The target was large ribosomal subunit protein bL9, from bacteria.

Target sequence: MNQEVILKSPVKGLGAEADMVRVKPGYARNYLFPRGLATPVNASSKRQIESLKKRRQEREVAEAAATQERAAKLGKLALAFELKQAQEGAEKLFGAITATEIAAALAEKGFEVERRDVIVAKAINHVGEHDVTVDLGYSVKVQIKVKVTGNTDENFERPVKSRRPKKTVAAEEPDKKS

Starting binder sequence: SSESLRLTRQFLQIFQRFSQNIQDVGEREARRFMRRMNRILRRLRRAGDRDAYRNLRRLLRVMEEIFRELFPDFDQ

Computed backbone of the complex, before any changes:
């Protein structure tokens, strides 16, 4: 006749932690209990299992809610980039916005995502709004807006800060030609 | 309870689908979403799962604040 036991650890061929399984009494007594792999089921153990299942469900809900909160906060973001433009109104821009740059911009806004999780389906190399998908895992994907504008300033740089006031920290000027 | 788990799953699925394109959402759609989600929360509260209710209510408040940013006079 078989005995109900609660697994305290994964046991190959039997089940995972917190599973209730039926085993031969000798197997439980001579193998499972001495090794701390299981415990007998009784009225007290059944209440313990229900408590563990409840806590697992509560943890799963909390984790799912946290992931969805992250998705919602990410989904409201709009990123803005400037690319060099030969002249106002030109469609062609110099360069393209990459997944790496998008991940860096997200990090500046407090969202740490890896560049591999930033999905840029089409090259972002023209003025306008672009949708970029961020994969948060757990089958959660969020689209964010990436707005690109043109900049005709010959000395334009693509850092977050747009302009620097005059400073005396001189880059000396031997650097003038390319 | 199984009803509580079903309500939680329903809530999260609707939330996830809606949040995929938050910035493309109109105000009327946002108001309809909030009404639907609050209805689910009330059912969840009646089912007695305090932890699920609290977590999902907090999540919905995040979305409500986002809507207030997107729509200046969004439901007081």
């Amino acid at each position: 006749m078989n005995q109900e036991v609660i697994l305290k650890s994964p046991v190959k061929g039997l089940g995972a932690e917190a599973d209730m399984v039926r085993v031969k009494p000798g197997y439980a007594r001579n193998y499972l209990f001495p090794r701390g792999l299981a415990t007998p089921v009784n009225a007290s153990s059944k209440r313990q299992i229900e408590s563990l299942k409840k806590r697992r469900q509560e943890r799963e809900v909390a984790e799912a809610a946290a992931t969805q909160e992250r998705a919602a906060k990410l989904g409201k973001l709009a990123l803005a980039f400037e690319l060099k433009q030969a002249q106002e109104g030109a469609e062609k821009l110099f360069g393209a916005i990459t997944a790496t740059e998008i991940a860096a911009a997200l990090a500046e806004k407090g969202f740490e995502v890896e560049r591999r999780d930033v999905i840029v389906a089409k090259a972002i190399n023209h003025v306008g709004e672009h949708d970029v998908t961020v994969d948060l895992g757990y089958s959660v994907k969020v689209q964010i807006k990436v707005k690109v504008t043109g900049n005709t300033d010959e000395n334009f740089e693509r850092p977050v800060k747009s302009r620097r006031p005059k400073k005396t920290v001189a880059a000396e000027e031997p650097d003038k030609k390319s | 309870s199984s009803e509580s788990l079903r309500l939680t799953r329903q809530f999260l699925q609707i939330f996830q689908r809606f949040s995929q394109n938050i910035q493309d959402v109109g105000e009327r759609e946002a108001r309809r979403f909030m009404r639907r989600m609050n209805r689910i929360l009330r059912r969840l509260r009646r089912a007695g799962d305090r932890d699920a209710y609290r977590n999902l209510r907090r999540l919905l408040r995040v979305m409500e604040e986002i809507f207030r940013e997107l729509f200046p006079d969004f439901d007081q």

All the structures and binding effects described here were predicted by computer, and none was measured at the bench.

## Ala52Leu and Glu69Phe

The first variant combined Ala52Leu and Glu69Phe in the binder's third helix, and it was a far poorer predicted binder. Ala52 had only grazed the target's Val61, while the binder's Glu69 had formed a salt bridge with target Lys76. Phenylalanine could not supply that charge, though either swap might explain why no reliable pose emerged. The starting design remained the template, the best design so far, on which each new variant was built.

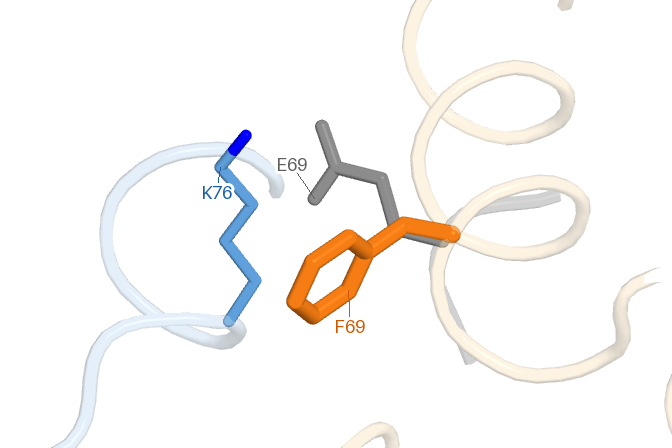
Glu69Phe is laid onto the earlier pose near target Lys76, with the old side chain gray, the new one orange and target residues blue. Throughout, dashed lines are the polar contacts of just the one model drawn; the discussion ignores those that don't recur across predictions.

## Gln16Tyr and Asp51Gln

Gln16Tyr in the first helix, together with Asp51Gln in the third, was expected to hurt binding badly. Gln16 had packed against target Gln68 and Val140 and hydrogen-bonded to Gln68 and the backbone of Ser139. Asp51 had sat beside a like charge, target Glu58. The variant could not be placed with confidence, so any relief from removing that repulsion may have been outweighed by putting a bulky ring at position 16.

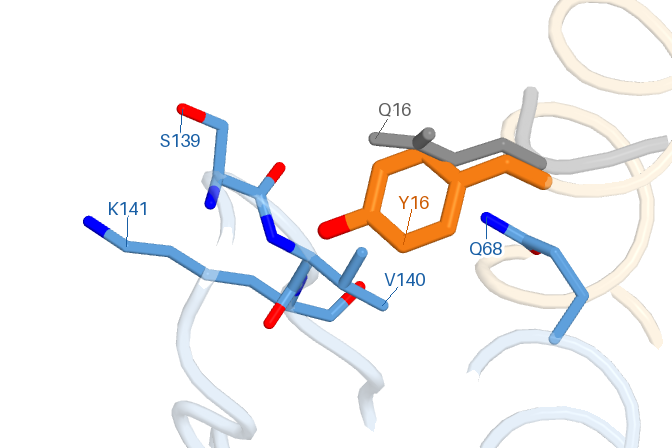
Gln16Tyr is overlaid on the earlier pose beside target Gln68, Ser139, Val140 and Lys141.

## Leu59Ala and Met63Arg

Two swaps in the third helix, Leu59Ala and Met63Arg, were predicted to impair binding severely. Leu59 had rested on target Ala65, Gln68 and Glu69, and Met63 had just brushed Ala72. No dependable pose remained. Alanine presumably left a gap, and arginine brought charge near a nonpolar spot, but their effects could not be separated.

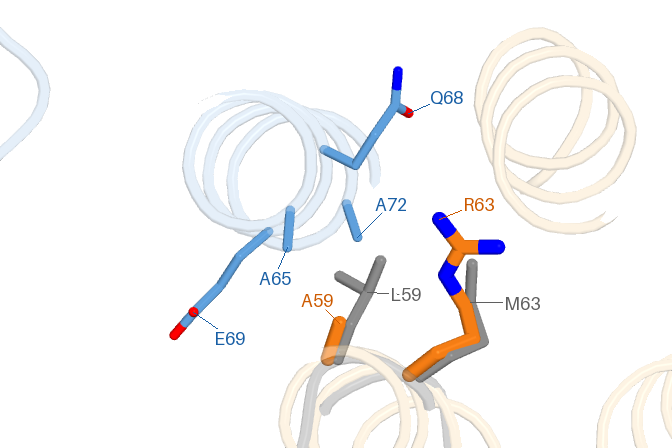
Leu59Ala and Met63Arg appear on the earlier pose with target Ala65, Gln68, Glu69 and Ala72.

## Asn55His

Asn55His, also in the third helix, was predicted to improve binding. Asparagine had made only glancing contact with target Val61, Ala62 and Ala65, whereas histidine packed against Val61 and Ala62. Its compact, flat ring probably covered these small nonpolar side chains more fully. This variant became the template.

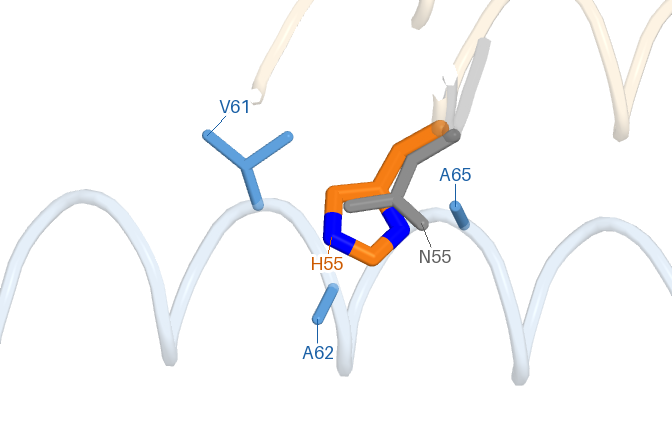
Asn55His is shown with target Val61, Ala62 and Ala65.

## Leu12Gln

With Leu12Gln in the first helix, the design became a much poorer predicted binder. Leucine had packed on target Ala64, and with glutamine the binding pose was uncertain. An alanine's methyl group offers an amide no hydrogen-bonding partner, so the loss of a well-fitting nonpolar contact was a likely cause.

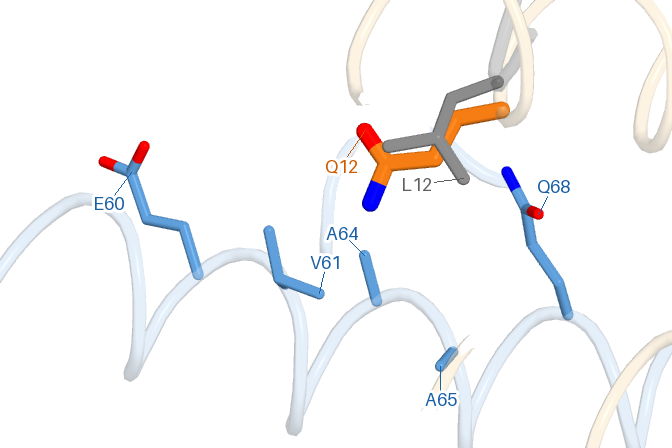
Leu12Gln is shown among target Glu60, Val61, Ala64, Ala65 and Gln68.

## Phe15Leu

One turn along that helix, Phe15Leu was expected to hurt binding greatly. The phenylalanine ring had lain against target Gln68 and Ala72, and the leucine variant found no trustworthy pose. Both residues are hydrophobic, which suggested that the ring's reach and flat face mattered here.

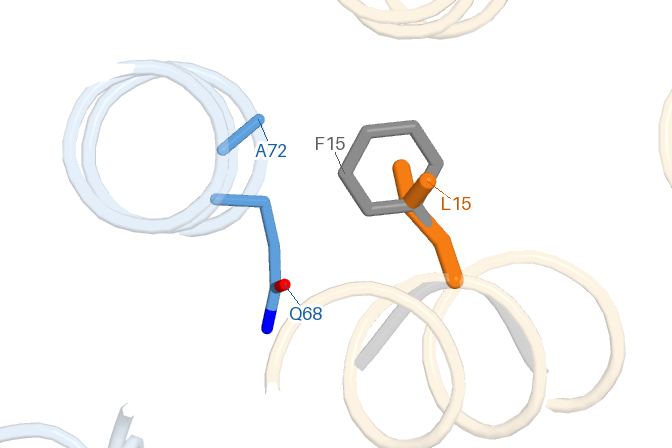
Phe15Leu is placed on the earlier pose next to target Gln68 and Ala72.

## Gln16Leu

Made alone, Gln16Leu was predicted to impair binding sharply. Leucine could in principle still pack near target Val140, but it had no amide for glutamine's hydrogen bonds to target Gln68 and the Ser139 backbone, and the complex was no longer confidently modelled. Taken with the tyrosine variant, this pointed to a need for a slender polar side chain at this first-helix position.

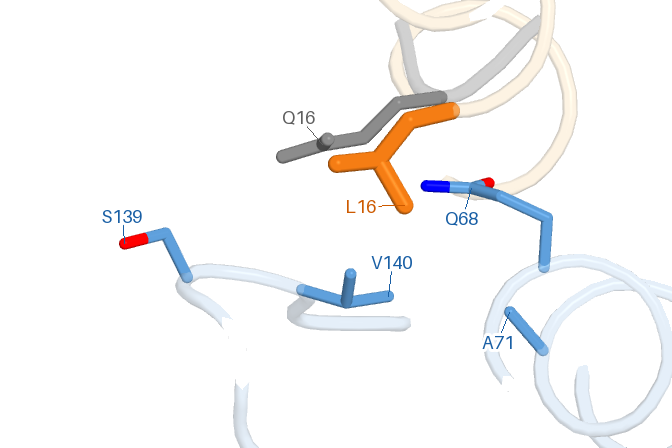
Gln16Leu is superimposed on the earlier pose with target Gln68, Ala71, Ser139 and Val140.

## His55Phe

Back in the third helix, His55Phe gave a far poorer predicted binder. Histidine's packing on target Val61 and Ala62 gave way to an uncertain pose. Since both asparagine and histidine had been accommodated, phenylalanine may have been too large, or the position may have needed some polarity. The template kept His55.

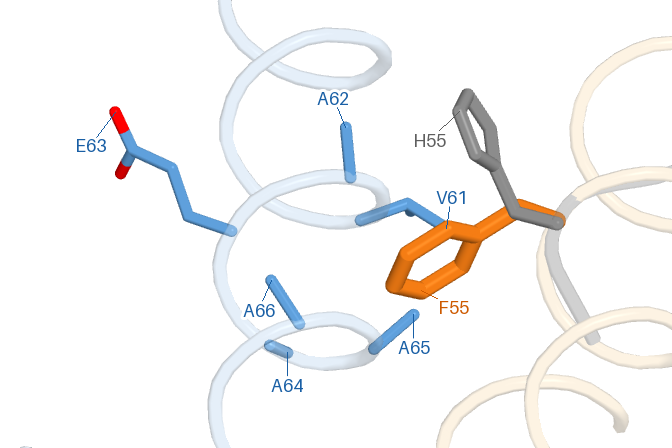
His55Phe is set on the earlier pose against the target stretch from Val61 to Ala66.

## Val62Trp

A large drop in predicted binding followed Val62Trp, in the third helix. Valine had nestled against target Glu69 and Lys73, whose side chains have nonpolar stems beneath their charged tips. The tryptophan variant had no convincing pose, perhaps because so large a ring could not fit between the helices.

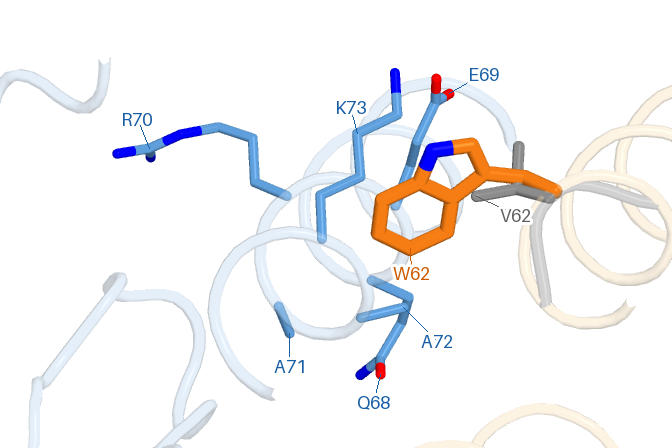
Val62Trp is laid over the earlier pose alongside target residues Gln68 through Lys73.

## Ser19Thr and Asp24Arg

Ser19Thr in the first helix and Asp24Arg in the following loop were together expected to help binding. Ser19 had barely reached target Gln68, Ala72 and Val142, while threonine, with its extra methyl group, packed on Ala72. Asp24 had formed a salt bridge with target Lys145, and in the starting design it had also lain near the like-charged Asp131. Arginine paired with Asp131 instead.

Elsewhere, the binder's Gln23 gained a hydrogen bond to target Lys145, and its Arg58 lost a salt bridge to target Glu69. Better packing and better charge matching were both plausible contributors, and both swaps entered the template.

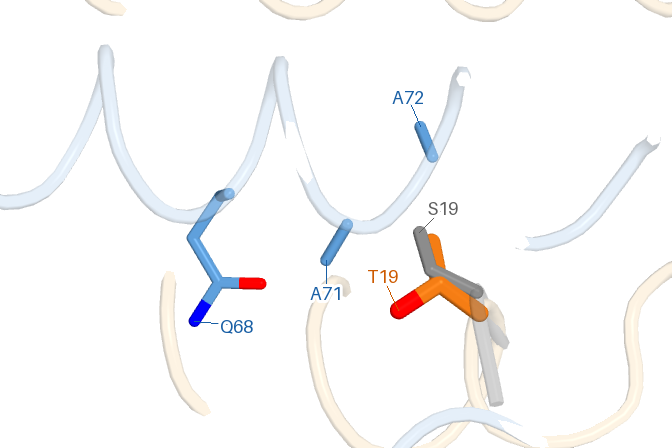
Ser19Thr is shown with target Gln68, Ala71 and Ala72.

## Leu12Ile and Thr19Tyr

The first-helix pair Leu12Ile and Thr19Tyr was predicted to impair binding heavily. Leu12 had packed on target Ala64 and Thr19 on target Ala72, but the variant lacked a reliable pose. Isoleucine branches closer to the backbone than leucine, and tyrosine needs much more room than threonine, so either might have spoiled the fit.

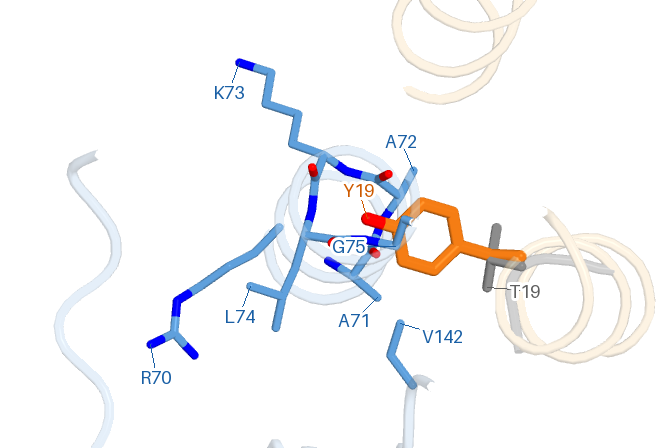
Thr19Tyr is overlaid on the earlier pose near target residues Arg70 through Gly75 and Val142.

## Val62Glu

Val62Glu, in the third helix, was expected to hurt binding a great deal. It replaced valine's packing on target Glu69 and Lys73 with a negative charge, which could attract the lysine but repel the glutamate. The pose became uncertain. Alongside the tryptophan result, this suggested that the site preferred something both small and nonpolar.

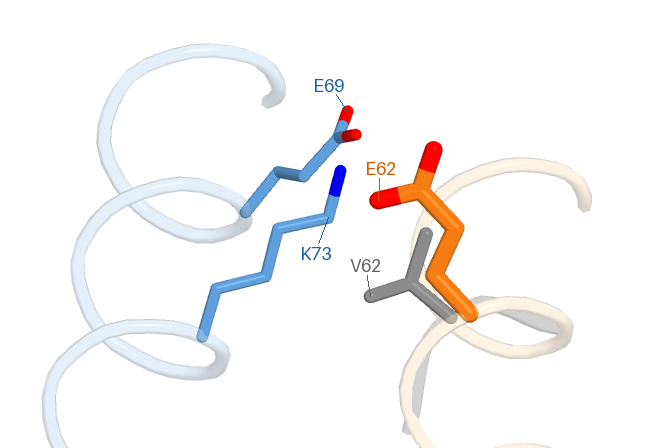
Val62Glu appears on the earlier pose with target Glu69 and Lys73.

## Leu5His and Leu12Tyr

Combining Leu5His and Leu12Tyr in the first helix produced a much poorer predicted binder. The leucines had packed on target Gln57 and Ala64, respectively, and the new rings yielded no dependable pose. Every replacement of Leu12 had now fared poorly, consistent with a need for leucine's shape, although only glutamine had been tried alone.

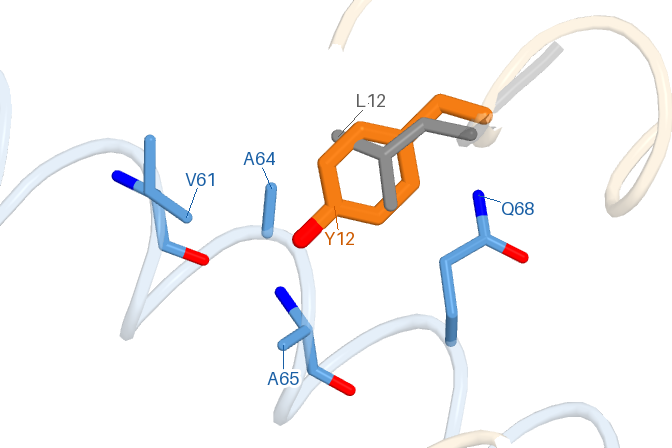
Leu12Tyr is placed on the earlier pose beside target Val61, Ala64, Ala65 and Gln68.

## Arg24Met and Glu69Met

Arg24Met in the loop and Glu69Met in the third helix were predicted to impair binding substantially. Met24 lost the salt bridge to target Asp131 and only skimmed target Lys145. Met69 still packed on target Lys76 but could not pair with its charge, and the binder's Gln23 lost its hydrogen bond to Lys145. Nonpolar contact apparently did not make up for these polar interactions, though the share of each swap was unknown.

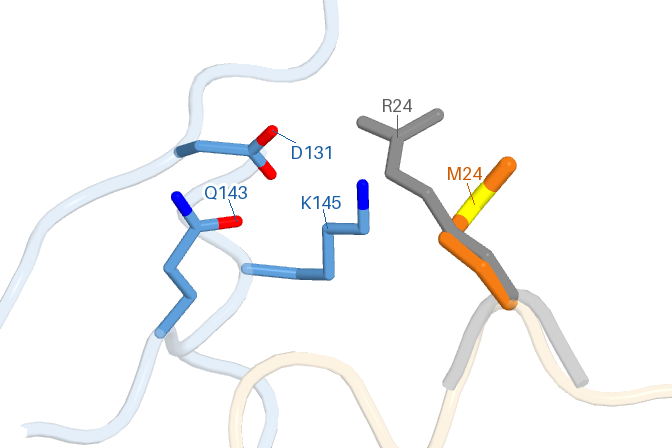
Arg24Met is shown with target Asp131, Gln143 and Lys145.

## Met63Trp

On its own, Met63Trp in the third helix was expected to hurt binding severely. Methionine had scarcely touched target Ala72, so lost contact did not explain why the pose became unreliable. As with arginine earlier, a larger side chain may have crowded the interface or disturbed the binder's own packing.

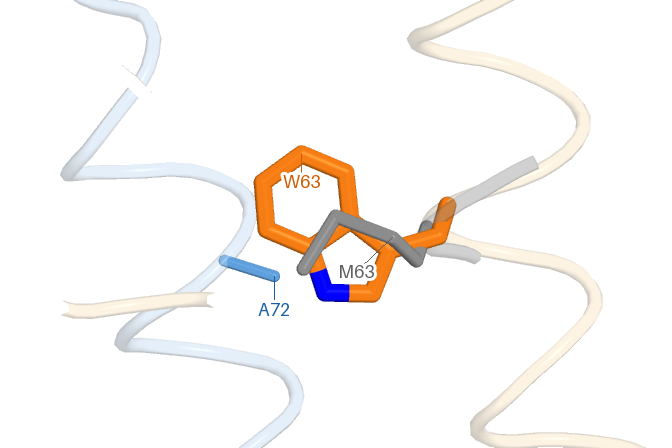
Met63Trp is shown near target Ala72.

## Asn21Ile and Gln23Asn

The loop swaps Asn21Ile and Gln23Asn left predicted binding about the same. Asn21 had grazed target Gln143, and isoleucine made no steady contact. Gln23 had hydrogen-bonded to target Lys145 and the backbone of Gly75, Lys76 and Leu77, while the shorter asparagine only packed on Lys145.

The binder's Thr19 also lost its packing on target Ala72, and Gln20 lost its backbone hydrogen bond with target Gln143. New backbone hydrogen bonds from binder Leu12 and Gln16 to target Gln68 may have compensated. The template stayed as it was.

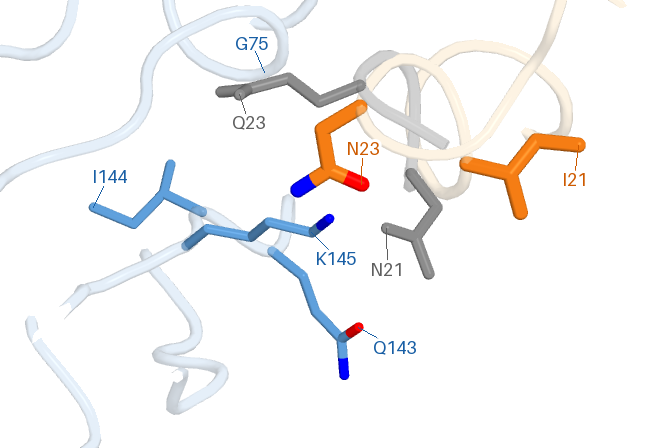
Gln23Asn and Asn21Ile are shown with target Gly75, Gln143, Ile144 and Lys145, with the old binder laid onto the new pose.

## Gln20Phe and Asp51Val

Gln20Phe, at the end of the first helix, and Asp51Val, in the third, made a better predicted binder. Phe20 kept the backbone-to-backbone hydrogen bond with target Gln143 and added packing along the target strand at Lys141, Val142 and Gln143. Val51 still packed on target Glu58, now without a like charge.

The binder's Leu12 and Gln16 gained backbone hydrogen bonds to target Gln68, and Leu12 took up packing there as Gln16 lost its packing and earlier hydrogen bond to that residue. Broader coverage of the strand and less repulsion could each have contributed, and both swaps were carried forward.

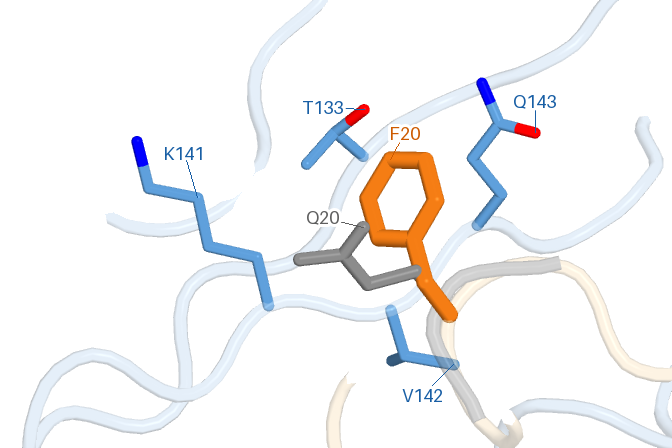
Gln20Phe is shown with target Thr133, Lys141, Val142 and Gln143.

## Phe20Tyr

Adding a hydroxyl through Phe20Tyr made no real difference to predicted binding. Tyrosine preserved the ring's packing and the backbone bond, and added hydrogen bonds to target Thr133 and Gln143. These may merely have replaced bonds to water. The template kept phenylalanine.

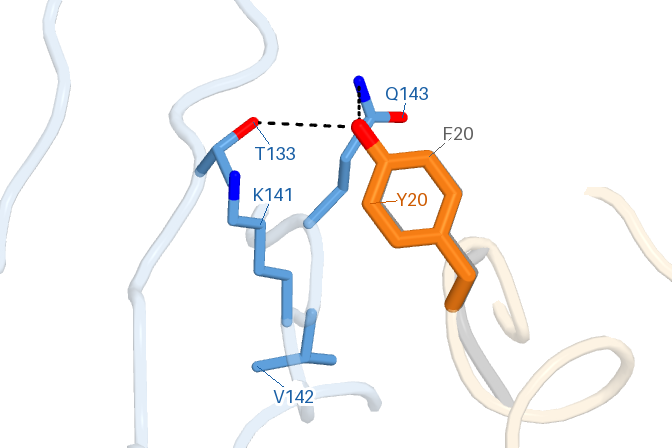
Phe20Tyr is shown with target Thr133, Lys141, Val142 and Gln143.

## What the predictions favored

The best design carried Ser19Thr, Gln20Phe, Asp24Arg, Asp51Val and Asn55His. It was a far better predicted binder than the starting design, with a confidently modelled interface.

Final binder sequence: SSESLRLTRQFLQIFQRFTFNIQRVGEREARRFMRRMNRILRRLRRAGDRVAYRHLRRLLRVMEEIFRELFPDFDQ

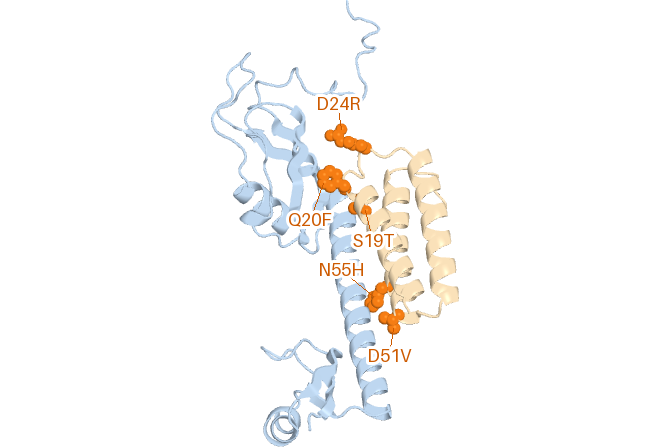
The whole final complex is shown with the target pale blue, the binder pale orange and the side chains that differ from the start as orange spheres.

Along the target's helix, the predictions favored closely fitted packing: binder Leu12 on Ala64 and Gln68, Phe15 on Gln68 and Ala72, His55 on Val61 and Ala62, and a small nonpolar Val62 on Glu69 and Lys73. Binder Thr8, Thr19, Leu59 and Ile66 completed that surface, though none was tested alone.

Toward the target's strands, they favored glutamine at binder position 16, reaching the Ser139 backbone, and an aromatic ring at 20, where phenylalanine and tyrosine served about equally. The best design also matched charges, with binder Arg24 facing Asp131, binder Glu69 facing Lys76 and a neutral Val51 beside Glu58, although that evidence came from paired swaps.

The predictions disfavored bulkier rings at binder positions 55, 62 and 63, glutamine or glutamate in place of the nonpolar side chains at 12 and 62, and leucine at 15 or 16. Removing both salt bridges together was also expected to be costly.